# Design review: a minibinder for a Sphingomonas PqqD family protein

The binder covered an exposed strand edge on its target, the largely nonpolar sheet face beside it, and a patch on the neighboring helices. The target was a PqqD family protein from an unclassified Sphingomonas, possibly a single domain of it.

Target sequence: MTLTRAEGWLVASVSDEILMLNIERGEYVGLNETGAVIWELLETPQTIEQLVASLLTRFEVDAVQATAEVNAFIEQAMQKGMVQQR

Starting minibinder, 93 residues: MKIDIYDVEDILPTDEEEEKISKLPIKDIKKYEKKIISFLKQILIDYRKAKKKTGKKKSKKDYMNEALNENPELRIEFLSYLPLIKKYIKKKR

Here is the predicted structure of the unmutated complex.
């Protein structure tokens, strides 16, 4: 299962935060530091396993917790139309 | 570690602004996208500065409104892109 960025968003990033605007809905979404890292990684297609592995190299975190957080983020991001499955 | 998505309030044009926006040519859409991105960056910068200095006193919407009030040309440019982009996208489909 490969994840990609969905189109239709204007994205602004400053330092470690992101503010996004959905063009069609006029909806604004903010990402915290860790969410911004995942968004950056999705510039290229990624699996959940690849995202988790990347987070484990960047942050000193528990693998079980990182996996749970990535899955929760991706589910929410797909709901908001930010990320799509290929 | 927490990975978080948080909502930001909508910014909607007034009826007068929507009328002015509807008259803008669609060919400028890429220009407006770039300007909207710059505006979003500025809001994020201002928000981070205020949060650092005084804590949580203003919402991101308040910072957007403040910037728009101080720069009417930017507000018109900011608000013009949504209806034009929606119209352009519908034509391509």
């Amino acid at each position: 299962m490969t994840l990609t960025r969905a189109e239709g968003w204007l994205v602004a990033s400053v330092s470690d935060e992101i503010l996004m605007l959905n063009i069609e809905r006029g909806e604004y979404v903010g990402l915290n530091e860790t969410g911004a890292v995942i968004w950056e990684l999705l510039e290229t297609p990624q699996t959940i396993e690849q995202l988790v592995a990347s987070l484990l190299t960047r942050f000193e975190v528990d693998a079980v917790q990182a996996t749970a957080e990535v899955n929760a983020f991706i589910e929410q991001a797909m709901q908001k139309g930010m990320v799509q499955q290929r | 570690m927490k990975i978080d998505i948080y909502d930001v309030e909508d910014i909607l044009p007034t009826d007068e602004e929507e009328e002015k926006i509807s008259k803008l040519p669609i060919k400028d859409i890429k220009k407006y996208e770039k300007k909207i991105i710059s505006f979003l960056k500025q809001i994020l910068i201002d928000y981070r500065k205020a949060k650092k200095k005084t804590g949580k006193k203003k919402s991101k919407k308040d910072y957007m409104n403040e910037a728009l009030n101080e720069n009417p040309e930017l507000r018109i440019e900011f608000l013009s892109y949504l209806p034009l982009i929606k119209k352009y996208i519908k034509k391509k489909r």

Every structure and binding effect here was computed, so each is at best a plausible prediction and none is a measurement.

At the start, binder Asp4, Tyr6 and Val8 paired backbone to backbone with target Asn32, Gly30 and Tyr28. The binder's second helix crossed target Leu10, Ala12, Val14 and Leu19, and its fourth helix covered the loop at target Ile23. All replacements were in the binder.

## Design 1: Val8Thr, Leu44Arg

This pair reduced predicted binding relative to the starting design. Binder Val8 had rested against target Tyr28, and binder Leu44 against target Val14, Ile18 and Leu19. The variant could not be placed reliably, but a charge on that nonpolar patch was a plausible cost.

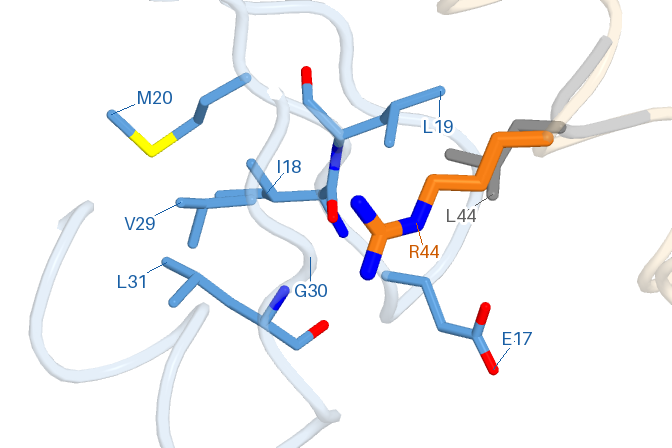
Leu44Arg overlaid on the earlier pose near target Ile18 and Leu19, with the old side chain gray, the new one orange and target residues blue. Throughout, dashed lines are the polar contacts of just the one model drawn; some don't hold up in repeat predictions, and the text doesn't count them.

## Design 2: Glu33Asp, Ile89Val

This variant was predicted to bind less tightly than the running best. Binder Glu33 had lain against target Leu10, and binder Ile89 against target Ile23. Shorter side chains may have fallen short of those partners, though the pose was too uncertain to tell.

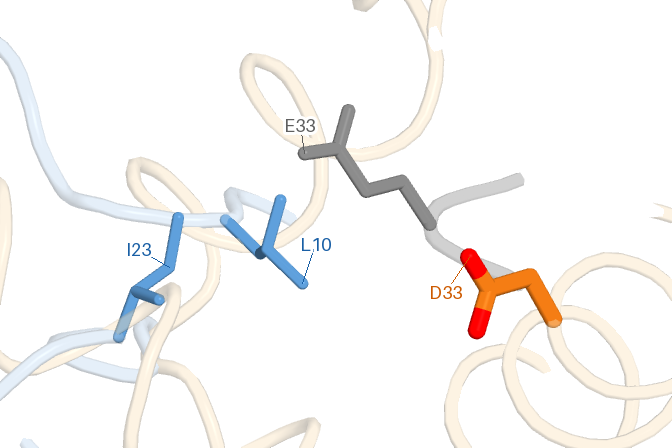
Glu33Asp overlaid on the earlier pose, with target Leu10 and Ile23.

## Design 3: Asp4Pro, Ile37Lys, Lys86Arg

Under these replacements, modelled binding was worse, and no dependable pose emerged. Binder Asp4 had paired with target Asn32, binder Ile37 had skimmed target Leu10 to Ala12, and binder Lys86 had hydrogen-bonded to the backbone of target Glu24. Proline lacks an amide hydrogen and may have disturbed the strand pairing.

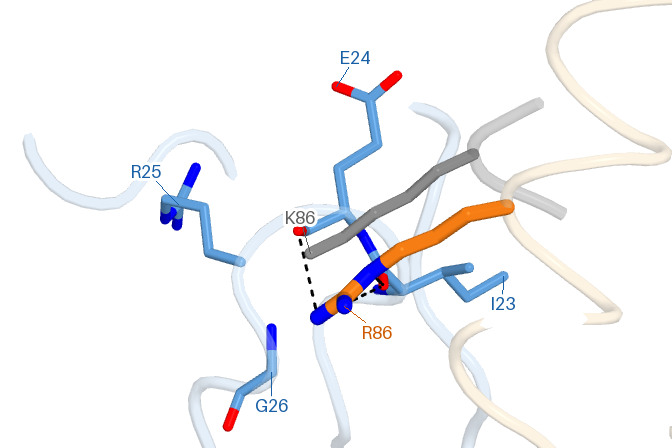
Lys86Arg beside the target loop from Ile23 to Gly26.

## Design 4: Ile37Asn, Phe78Glu

By the model's reckoning, this was a weaker binder than the running best. Binder Ile37 had sat near target Leu10, and binder Phe78 against target Tyr28. Polar groups may have suited these surroundings poorly, but the new contacts were unresolved.

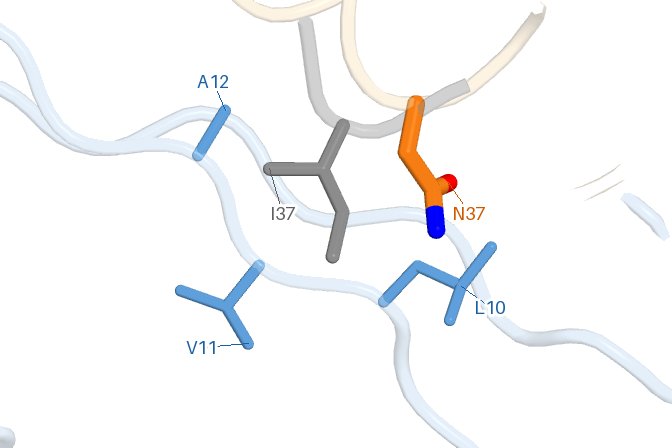
Ile37Asn overlaid on the earlier pose, with target Leu10, Val11 and Ala12.

## Design 5: Leu44Lys, Ile45Lys, Leu82Glu

The computed effect of these replacements was to reduce binding. Binder Leu44 and Ile45 had covered target Val14, and binder Leu82 had met target Ile23. No trustworthy pose resulted, perhaps because burying the new charges would have stripped them of water.

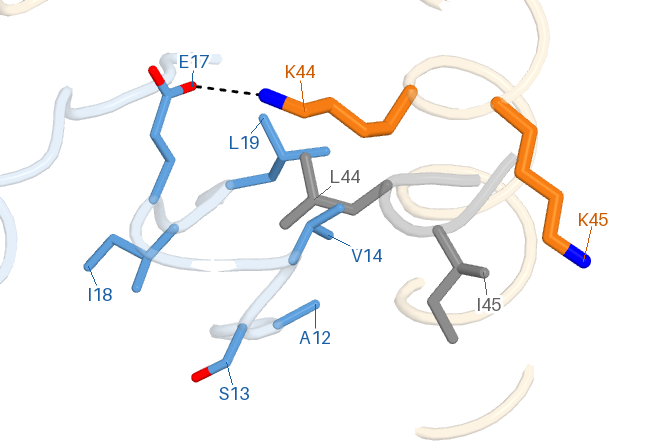
Leu44Lys and Ile45Lys near target Val14, Ile18 and Leu19.

## Design 6: Ile3Leu, Leu44Glu, Tyr81Ser

This variant was expected to bind less tightly, so the starting design remained the running best. Binder Ile3 had nestled among target Ile38, Val70 and Phe73, while binder Tyr81 had no lasting target contact. The new pose was uncertain, but another charge at binder position 44 was a likely contributor.

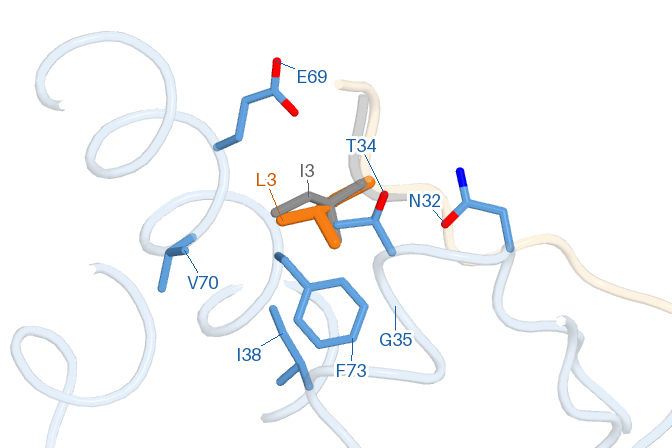
Ile3Leu among target Thr34, Ile38, Val70 and Phe73.

## Design 7: Ile3Glu, Lys41Asn, Phe78Met

Under these replacements, predicted binding was far better, and the variant became the running best. Binder Glu3 left the helical patch that isoleucine had occupied and made a backbone hydrogen bond to target Asn32. Binder Asn41 only grazed target Val14, where lysine had rested, and binder Met78 gave up the contact with target Tyr28.

Elsewhere, binder Met64 reached target Leu19, while binder Met1 left target Thr34, Phe59 and Val61. The N-terminus appeared to have rearranged, but these changes, mostly losses, did not explain so large a gain.

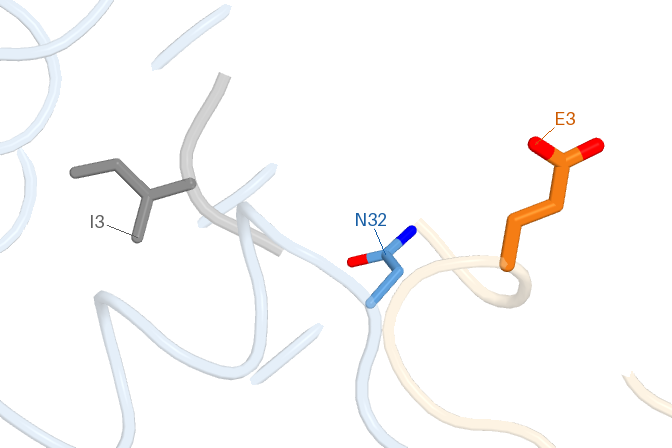
Ile3Glu beside target Asn32, with the old binder overlaid on the new pose.

## Design 8: Met1Ser, Asp4Pro, Glu9Tyr

The model judged this a far weaker binder than the running best. Binder Pro4 lost the backbone pairing and other contacts that aspartate had made with target Asn32. Binder Ser1 left target Glu69, and binder position 9 stayed peripheral. As in Design 3, proline was the likeliest cause, although it was never tested alone.

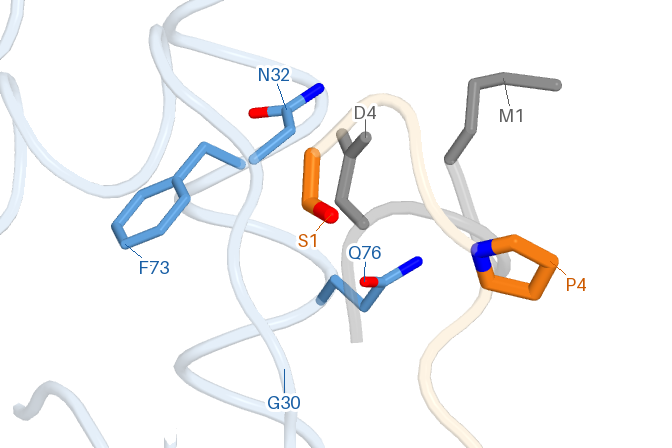
Asp4Pro and Met1Ser with target Gly30, Asn32 and Phe73, the old binder overlaid on the new pose.

## Design 9: Met1Leu, Arg93Leu

Together these lowered predicted binding. Binder Leu1 scarcely reached target Glu69, which methionine had contacted, and binder position 93 stayed off the interface. The pose shifted and binder Asp4 lost its backbone pairing with target Asn32, again suggesting that this pairing mattered.

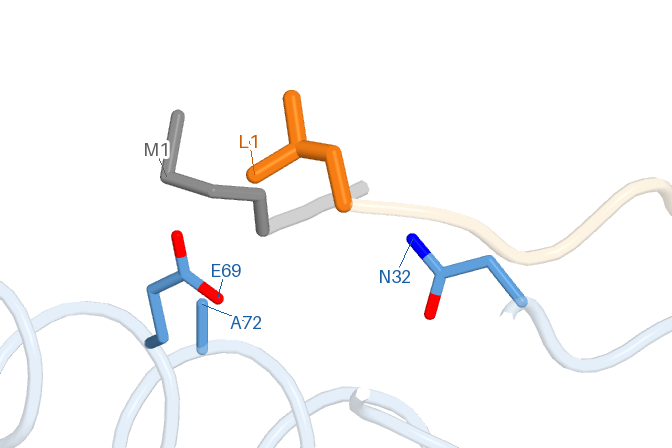
Met1Leu near target Asn32, Glu69 and Ala72.

## Design 10: Asp4Ala, Asn41Lys

This variant was predicted to bind about as tightly as the running best and was not kept. Binder Ala4 preserved the backbone bond to target Asn32 while shedding aspartate's other contacts and its proximity to the like charge of target Glu69. Binder Lys41 and Ile45 settled against target Val14. The backbone at binder position 4 seemed to matter more than the side chain.

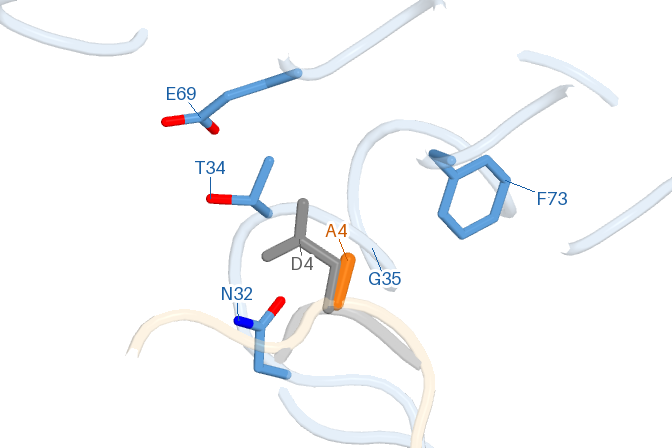
Asp4Ala with target Asn32, Thr34 and Glu69.

## Design 11: Met1Ser, Leu40Met

With this pair, computed binding was better, and both were carried forward. Binder Met40 kept leucine's contacts with target Leu10, Ala12, Leu19 and Tyr28 and added target Val11, Met20 and Leu21. Its longer, flexible chain plausibly fitted the sheet more closely. Binder Ser1 may also have helped, trading packing against target Glu69 for a backbone hydrogen bond.

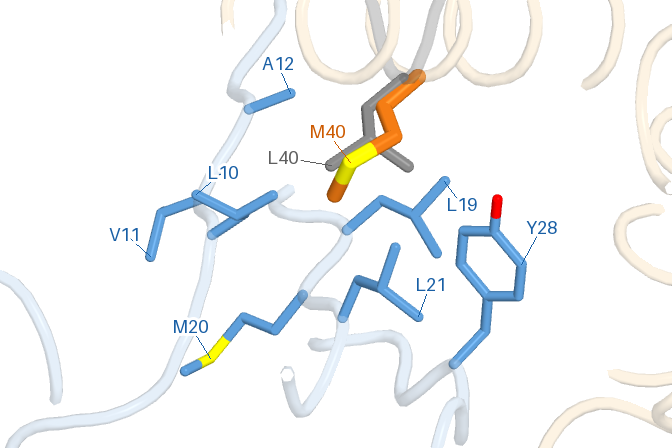
Leu40Met over target Leu10, Ala12, Leu19 and Leu21.

## Design 12: Lys20Glu, Asn41Lys

By the model's estimate, this was about as good a binder as the running best, which stayed in place. Binder position 20 had no stable target contact either way. Binder Lys41 leaned on target Val14, and salt bridges formed from binder Arg48 and Lys86 to target Asp16 and Glu24. They brought no evident gain, perhaps because water competes for surface charges.

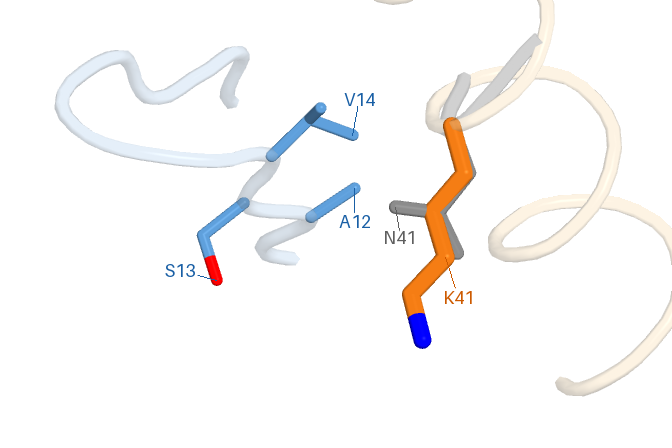
Asn41Lys beside target Ala12, Ser13 and Val14.

## Design 13: Tyr6Phe, Leu82Ala

These replacements weakened modelled binding. Binder Phe6 kept the backbone pairing with target Gly30 but lost tyrosine's contact with target Leu31. Binder Ala82 only brushed the loop, whereas leucine had covered target Leu21 and Ile23. Either loss of packing could have been responsible.

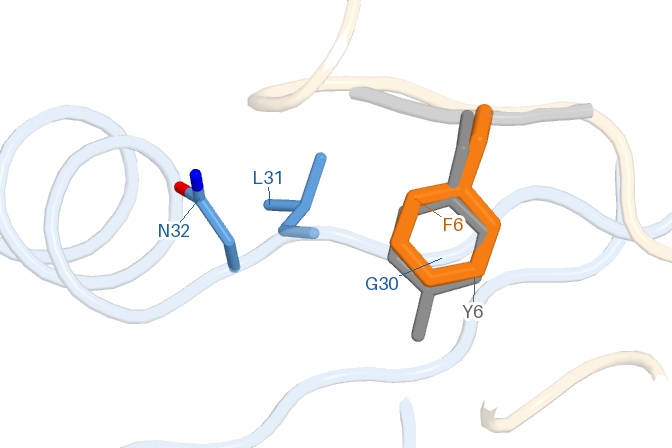
Tyr6Phe along target Gly30, Leu31 and Asn32.

## Design 14: Ile43Trp, Ile45Phe, Leu68Ile

This variant was predicted to bind far less tightly than the running best. Binder Trp43 kept target Leu19 and reached target Tyr28, but binder Ile68 lost Tyr28 and binder Phe45 nearly lost target Val14. The hydrogen bond from binder Tyr47 to target Glu17 also disappeared. Despite new contacts elsewhere, the bulky rings may have disturbed how the helix sat.

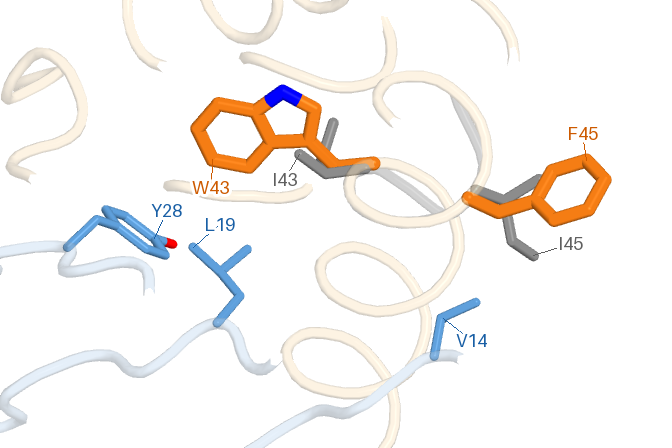
Ile43Trp and Ile45Phe with target Val14, Leu19 and Tyr28.

## Design 15: Arg75Glu, Lys86Arg

Under this pair, predicted binding was better, giving a new running best. Binder Arg86 hydrogen-bonded to the backbone of target Ile23 as well as Glu24, whereas lysine had bonded only to the latter. Arginine's broad guanidinium group can span neighboring carbonyls, which may have helped. Binder position 75 remained at the fringe of target Tyr28, and its share could not be separated.

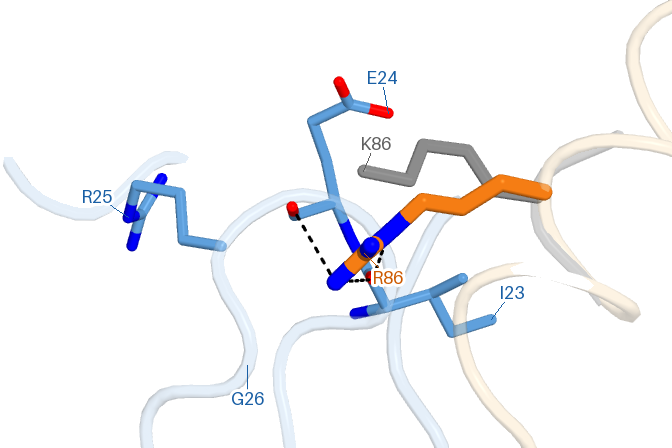
Lys86Arg at the target loop containing Ile23 and Glu24.

## Design 16: Asp10Thr, Glu33Lys

The model rated this a stronger binder, and it became the running best. Binder Thr10 still lay against target Tyr28, and binder Lys33 against target Leu10. Binder Asn41 gained a hydrogen bond to the backbone of target Ser13. Removing negative charge may have suited this acidic target, but the contacts gave no clear explanation.

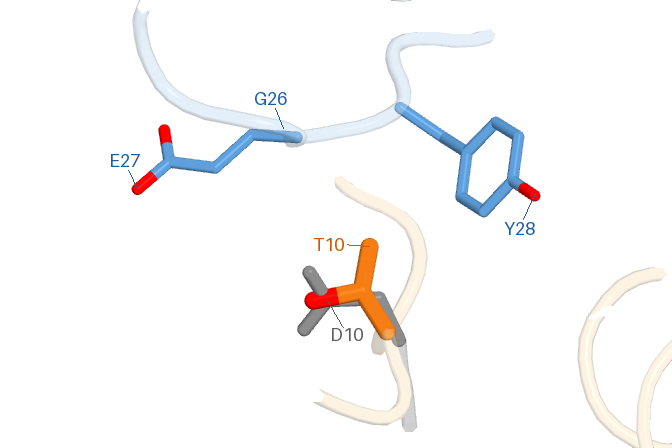
Asp10Thr near target Gly26, Glu27 and Tyr28.

## Design 17: Ile5Met, Phe39Ile, Ile43Leu

These replacements sharply reduced predicted binding. Binder Met5 kept isoleucine's partners, including target Leu31 and Phe73, and added target Val29. Binder Leu43 stayed on target Leu19, and binder Ile39 lost a marginal contact with target Tyr28. Binder Leu44 lost target Ala12, and binder Arg48 its hydrogen bond to target Ser15. These modest changes did not account for the size of the drop.

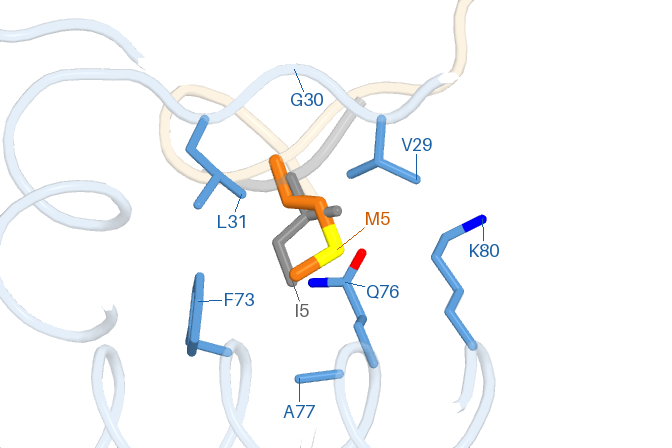
Ile5Met among target Val29, Leu31, Phe73 and Ala77.

## What this target wants from a binder

Design 16 was the overall best, with a confidently modelled interface and far better predicted binding than the start. It carried Met1Ser, Ile3Glu, Asp10Thr, Glu33Lys, Leu40Met, Lys41Asn, Arg75Glu, Phe78Met and Lys86Arg.

Final sequence: SKEDIYDVETILPTDEEEEKISKLPIKDIKKYKKKIISFMNQILIDYRKAKKKTGKKKSKKDYMNEALNENPELEIEMLSYLPLIRKYIKKKR

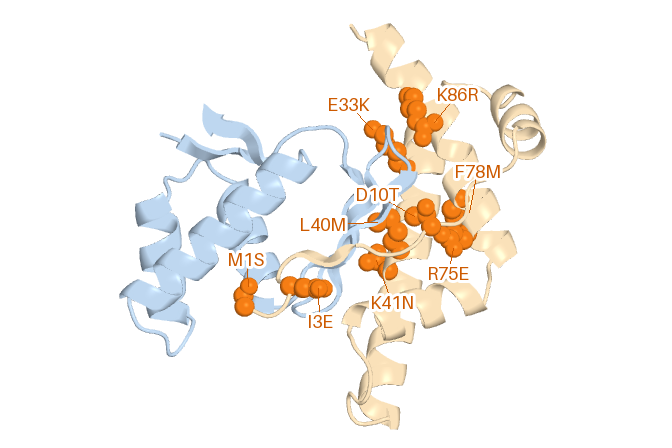
The whole final complex, with the target pale blue, the binder pale orange and side chains that differ from the start as orange spheres.

Because replacements always came in groups, preferences at single positions remained inferences. The predictions favored backbone pairing from binder positions 4, 6 and 8 to target Asn32, Gly30 and Tyr28, with binder Ile5 against target Leu31 and Phe73 and binder Asp7 bridging to target Lys80. On the sheet around target Leu10, Val14 and Leu19, they favored nonpolar, nonaromatic side chains: binder Met40, Ile43, Leu44 and Ile45. Beside these, binder Tyr47, Arg48 and Lys51 offered polar partners to target Glu17. At target Ile23, they favored cover from binder Leu82, Ile85 and Ile89, with binder Arg86 bonding to the loop backbone.

The predictions disfavored binders carrying proline at position 4, a charge at 44, a small or charged residue at 82, or large rings at 43 and 45. Even conservative replacements at 5, 39 and 43 were costly when made together.